The target is a bacterial HK97 gp10 family phage protein.

Target sequence: MSDNNIINSLKRLERAGTEHSRATKKLFAAAREVAIFIENIAPIGVQLPQGYVVRKINSNIGSEKFLVRDETDYIDGIGGYLHNDFSCWIPLPTRIAVLNFANDVSAGLLNEIADFLVQRTLEDDTATATLQKQLKAVADCQK

Starting minibinder sequence: DELEEAEDELEDLLEKLYQAKDKSERRNNLIQNVKVLIALIFKMRVKGASEEEIKKVMKQARKVKKEVEEFLEEDKKQ

The predicted pose of the binder on its target:
């Protein structure tokens, strides 16, 4: 009688654990797909809205870009020198970090990043026009 | 399938690397190698990959897996 209750409880626990693992895997894969869009578009090393930045990791086998959140979460203790936190990064994030990312996306993170990049483009175009005027002035003086 | 199994194995190894007692530069380098492989394999699964590309990445994955397993065995002996 109590053995049957324990067996049923273990079966339920096993099913719940299996379903949770599958759901978390789907969540991480969906988050990674969204992060890849950002990684392919945003400039490397630029602070994006909500504390995101695209980092490039170089290794013996090549290099890949990763969307990460705020380097200040990483504390290594070496004279204030900061490294990326290996526990908080996509593609192997904590579940909480991925849920926070999903919430930011739901709140409009992609539009926020797009607006940010549009503003940077306008700033670049303005600065470029100024520099081109100066270069023309220099060229004219050298005649 | 083959790429998914490799990705799953690499993710398991990455978790073990984070839990390793030895926090050396060797461990950190292995972590970066594993992360780059996971990202590459995931991109190949999403976008598709040729048989040649899959063969190359699987060879890289086996090499890195062996290096990680050797490190983890040495770490267990501490």
């Amino acid at each position: 009688m109590s053995d049957n209750n324990i067996i049923n409880s273990l079966k339920r626990l096993e099913r719940a654990g299996t379903e949770h693992s599958r759901a978390t895997k789907k969540l991480f894969a969906a988050a990674r797909e969204v992060a890849i869009f950002i990684e392919n578009i945003a400039p490397i090393g630029v602070q994006l809205p909500q504390g995101y930045v695209v980092r490039k990791i170089n290794s013996n086998i090549g290099s890949e870009k990763f969307l990460v959140r705020d380097e200040t979460d990483y504390i290594d203790g070496i004279g204030g020198y900061l490294h990326n936190d290996f526990s908080c990064w996509i593609p192997l994030p904590t579940r909480i970090a991925v849920l926070n990312f999903a919430n930011d996306v739901s709140a409009g993170l992609l539009n926020e990043i797009a607006d940010f990049l549009v503003q940077r483009t306008l700033e670049d175009d303005t600065a470029t026009a100024t520099l081109q005027k100066q270069l023309k002035a220099v060229a004219d003086c050298q005649k | 399938d083959e790429l998914e199994e490799a990705e799953d194995e690499l993710e398991d190894l990455l978790e073990k690397l984070y839990q390793a007692k030895d926090k050396s530069e060797r461990r950190n380098n292995l972590i970066q190698n594993v992360k780059v492989l996971i990202a590459l394999i995931f991109k190949m699964r999403v976008k598709g990959a040729s048989e040649e590309e899959i063969k190359k990445v699987m060879k890289q994955a086996r090499k890195v897996k062996k290096e990680v397993e050797e490190f983890l065995e040495e770490d267990k002996k501490q």

None of these binders has been made or assayed, so all structures and effects on binding are predictions.

## Step 1: A39S

The mutation A39S, in binder helix 2, greatly increases predicted affinity. Alanine rests against target E64 and F66; serine keeps that fit and adds hydrogen bonds to target R32 and E64. A small hydroxyl probably suits these charged neighbours better than a bare methyl group. This variant becomes the template, the best design so far, on which further mutations are made.

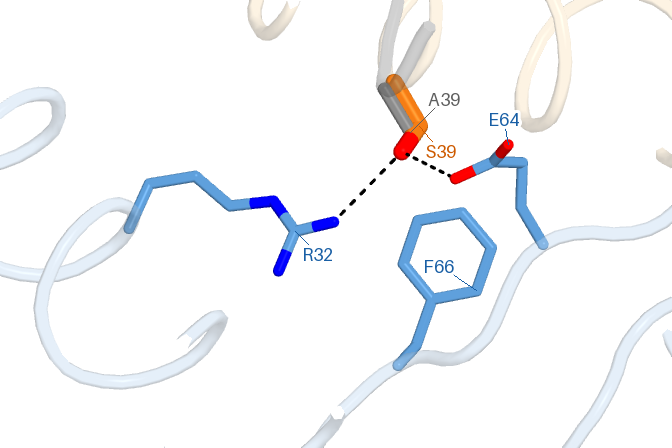
A39S beside target R32, E64 and F66, with the old side chain gray, the new one orange and target residues blue. These views use one predicted model apiece and draw its polar contacts as dashes; the text goes by what most predictions agree on, which may be fewer bonds.

## Step 2: L37E and F42Y

With L37E and F42Y in helix 2, the design is expected to be a much weaker binder. Glutamate still meets target I61, but tyrosine retains only R32 and I36 of the target patch that phenylalanine covers, losing A29 and E33. The binder shifts, and its L14 and Y18 leave target L92. Either mutation could be responsible.

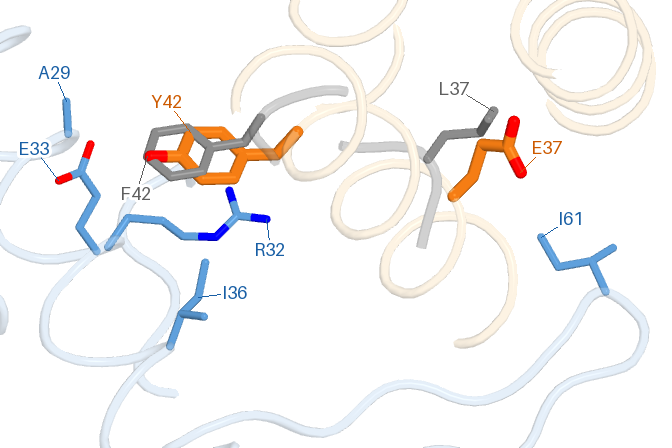
L37E and F42Y with target A29, R32, E33, I36 and I61.

## Step 3: E15P and F42Y

Pairing F42Y with E15P in helix 1 is computed to be unfavorable. Tyrosine hydrogen-bonds to target E33 but again loses A29. Proline lies against target L92, which glutamate only grazes, yet it may also destabilize its helix, so the cost cannot be assigned to tyrosine alone.

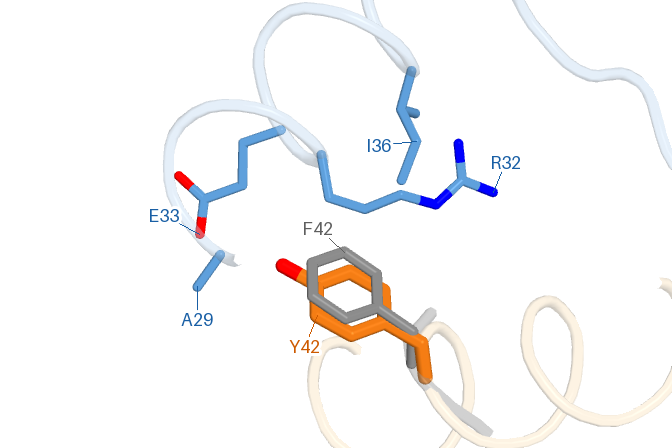
F42Y with target A29, R32, E33 and I36.

## Step 4: L40K

L40K, in helix 2, is predicted to be neutral. Lysine preserves leucine's contact with target E64 and adds a hydrogen bond to the backbone of target I61, while binder V36 loses target I57. These changes may cancel, and the template stays.

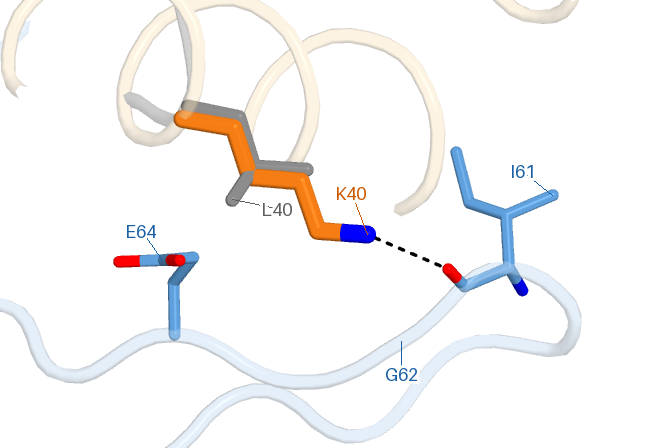
L40K with target I61, G62 and E64.

## Step 5: E15Y and F42K

Predicted binding is sharply reduced by E15Y with F42K. Tyrosine finds no lasting partner, lysine keeps only target R32 from phenylalanine's patch, and the binder moves, breaking the bond from its S39 to R32. Replacing an aromatic ring with a positive charge beside arginine is a plausible cause.

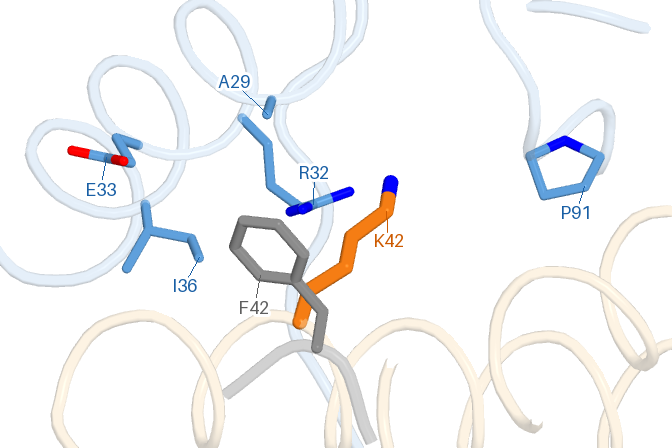
F42K with target A29, R32, E33, I36 and P91.

## Step 6: K23R and R27M

K23R in a binder loop and R27M in helix 2 leave predicted binding unchanged. Neither position engages the target steadily before or after mutation, which likely explains the tolerance.

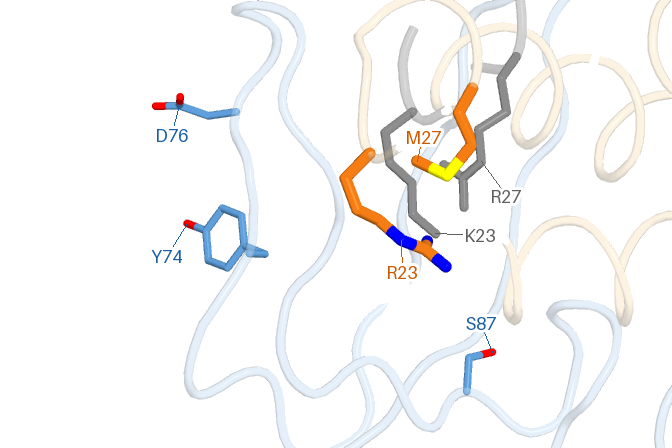
K23R and R27M with target Y74, D76 and S87.

## Step 7: F42W

On its own, F42W is predicted to be deleterious. Tryptophan covers the same target residues as phenylalanine, but the binder is displaced: its D8 loses a salt bridge to target K25, and its S39 the hydrogen bond to target R32. The larger ring seems to fit only at the expense of contacts elsewhere.

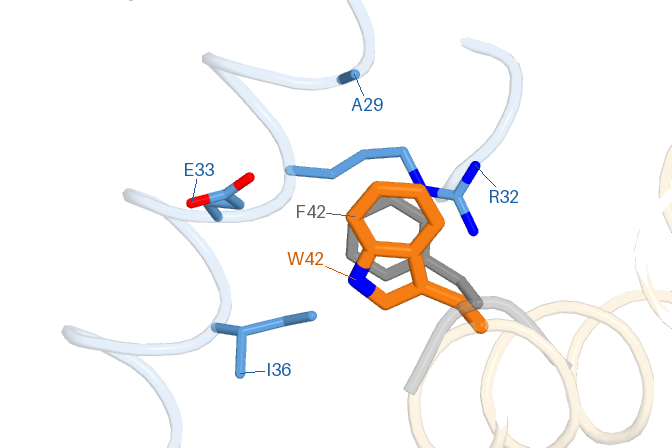
F42W with target A29, R32, E33 and I36.

## Step 8: N33D and K47Y

Predicted affinity increases with N33D and K47Y, both in helix 2. Aspartate keeps asparagine's contact with target I61 and gains a hydrogen bond to the backbone of target N60. Tyrosine, replacing an unengaged lysine, leans on target I36 and hydrogen-bonds to target E33. This step cannot separate their contributions, and both join S39 in the template.

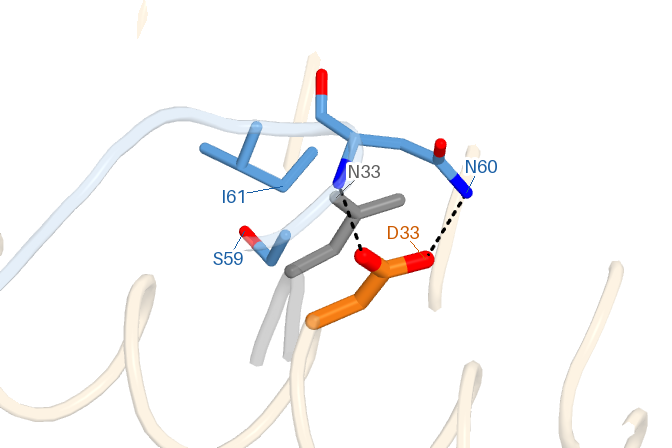
N33D with target S59, N60 and I61.

## Step 9: S39N and L40D

Together, S39N and L40D are computed to be highly unfavorable. Asparagine reproduces serine's hydrogen bonds, whereas aspartate replaces leucine's packing against target E64 with a like charge. Binder Y47 also loses its bond to target E33. Repulsion is a likely explanation, although asparagine's extra bulk may contribute.

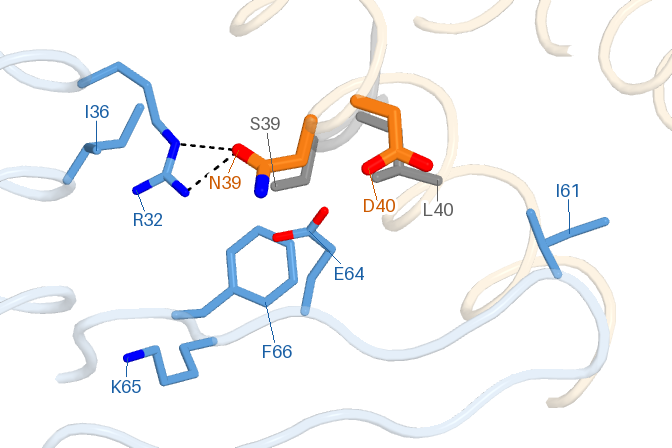
S39N and L40D with target R32, I36, I61, E64, K65 and F66.

## Step 10: L14F and K35E

L14F in helix 1 and K35E in helix 2 are predicted to be neutral as a pair. Position 14 gives up target P91 and L92, and position 35 trades packing against target I90 and P91 for glancing contacts. The contacts do not explain why this costs so little.

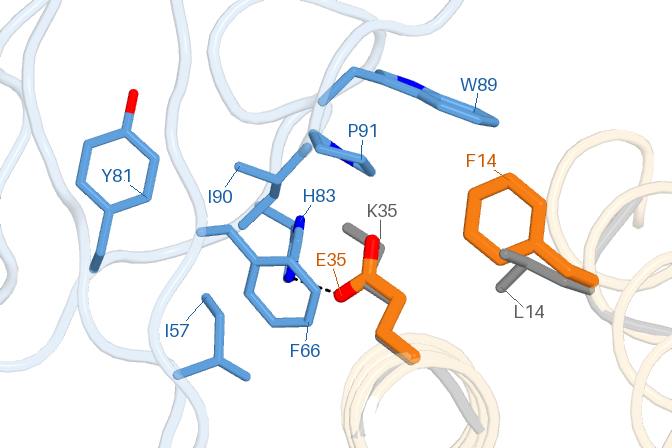
L14F and K35E with target residues including I57, F66, I90 and P91.

## Step 11: N28Y and F42L

Predicted affinity decreases steeply when helix 2 carries N28Y and F42L. Tyrosine gains target F86, but leucine misses target A29 and E33, and binder S39 and Y47 lose their bonds to target R32 and E33, respectively. Leucine may be too small to stand in for the ring.

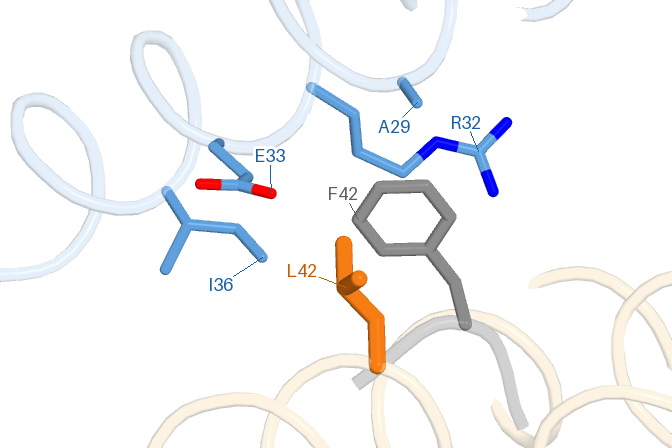
F42L with target A29, R32, E33 and I36.

## Step 12: D33N

The reversion D33N leaves predicted affinity about the same. Contact with target I61 persists without the hydrogen bond to target N60. Since this variant differs from the step 1 design only by K47Y, tyrosine probably supplies most of the gain in step 8. The template keeps D33.

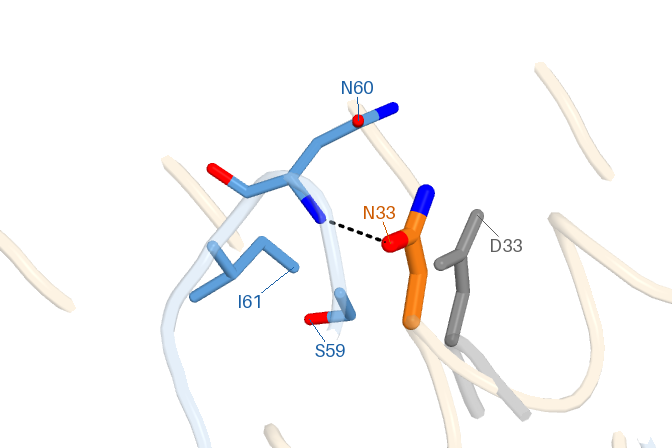
D33N with target S59, N60 and I61.

## Step 13: E25R and L37M

E25R and L37M, both in helix 2, are computed to be neutral. Binder position 25 remains unengaged, and methionine takes over leucine's hydrophobic contact with target I61. Binder Y47 loses its hydrogen bond without evident penalty, suggesting that its packing matters more.

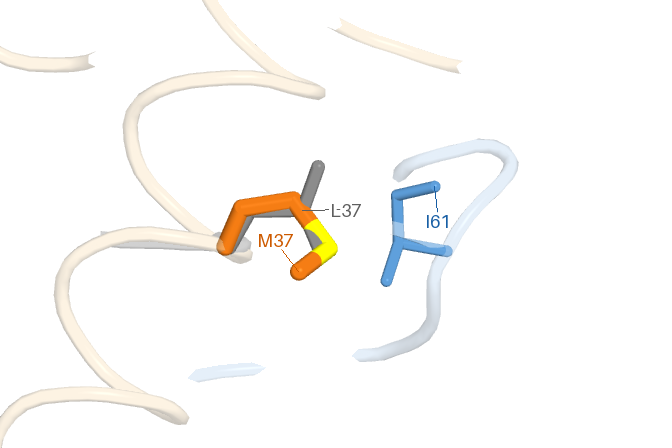
L37M with target I61.

## Step 14: D33E

Predicted binding is unchanged by D33E. The longer acid still touches target I61 and hydrogen-bonds to target N60, so this target loop appears to accept several polar side chains.

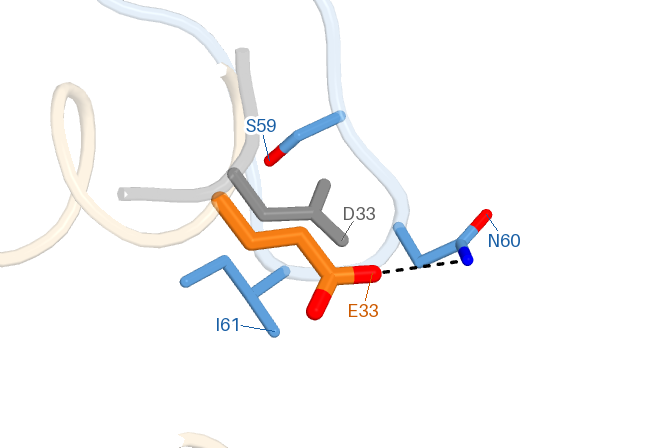
D33E with target S59, N60 and I61.

## Step 15: K43E

The K43E variant, altered in helix 2, is expected to be a far weaker binder. Lysine lies along target I36 and forms a salt bridge with target E64. Glutamate forfeits these interactions and brings a negative charge near E64. This single mutation supports the repulsion inferred in step 9.

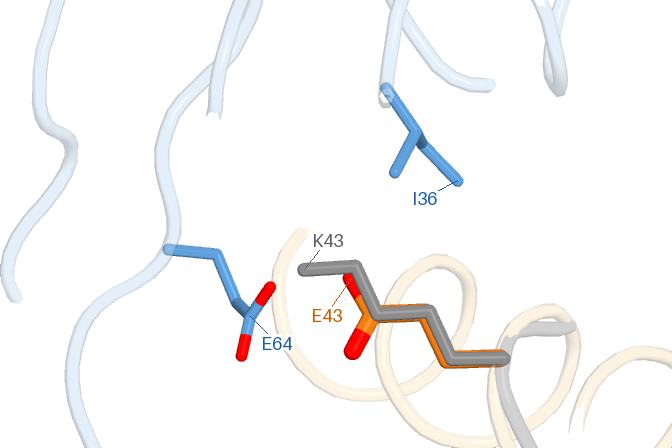
K43E with target I36 and E64.

## Step 16: D8V and V46G

Combining D8V in helix 1 with V46G in helix 2 reduces predicted binding. The first removes the salt bridge to target K25, and the second the contact with target E33. Glycine may also loosen the helix, but the share of each mutation is unresolved.

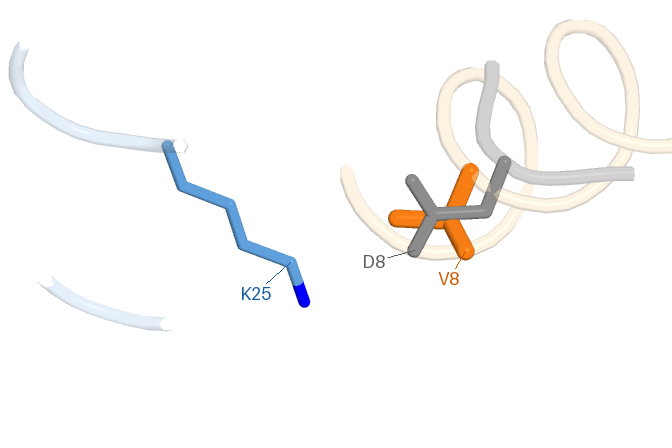
D8V with target K25.

## Step 17: E25W and V46H

E25W with V46H is predicted to be neutral. Tryptophan reaches target F86 from a previously unengaged position, while histidine only brushes target A29 and E33, where valine sits firmly against E33. A gain may offset a loss, or both may be minor.

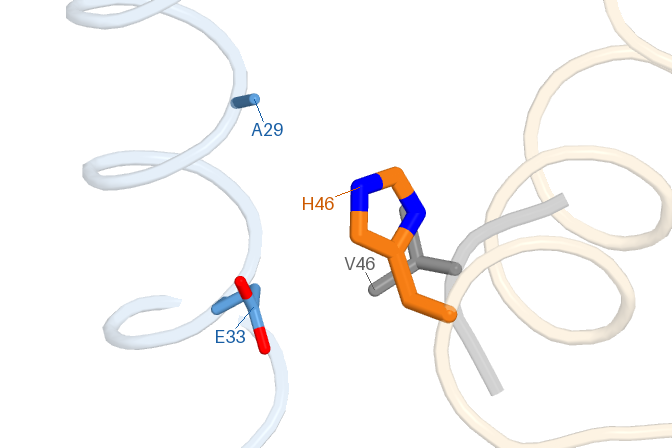
V46H with target A29 and E33.

## Step 18: L40I and F42M

L40I and F42M are predicted to be strongly deleterious. Isoleucine maintains the contact with target E64, but methionine loses target A29 and E33, and the binder repositions. Loss of the rigid ring is the likelier cause, though it is not isolated here.

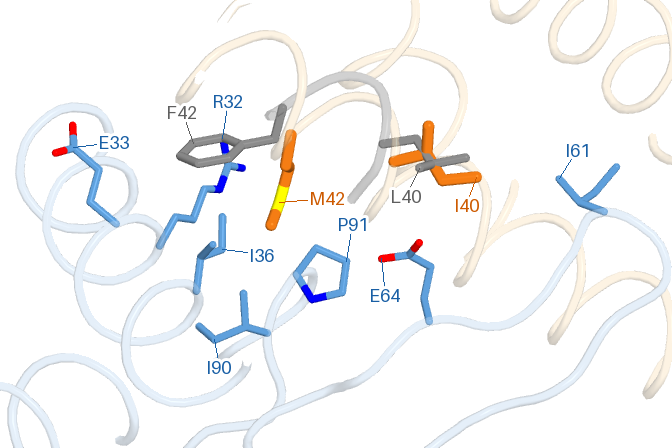
L40I and F42M with target residues including R32, E33, I36 and E64.

## The resulting design and the target's preferences

The best design is the step 8 template, carrying N33D, A39S and K47Y. It is expected to be a much stronger binder than the starting sequence, and its interface is modelled with confidence.

Final sequence: DELEEAEDELEDLLEKLYQAKDKSERRNNLIQDVKVLISLIFKMRVYGASEEEIKKVMKQARKVKKEVEEFLEEDKKQ

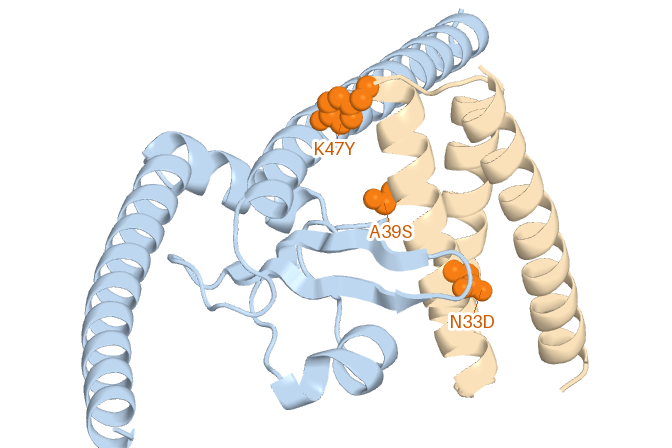
The final complex, with the target pale blue, the binder pale orange and the side chains that differ from the start as orange spheres.

The predictions favor an interface centred on binder helix 2. Position 39 benefits from a small serine that hydrogen-bonds to target R32 and E64. Position 42 prefers phenylalanine against target A29, R32, E33 and I36: every variant replacing it fares worse, although only tryptophan is examined alone. Position 43 favors lysine opposite target E64, and position 47 appears to favor tyrosine against target I36.

Binder positions 14, 23, 25, 27, 33 and 35 tolerate the substitutions tried. The predictions argue against acidic side chains near target E64, at binder position 43 and probably 40, and against removing the contacts of binder D8 and V46 together.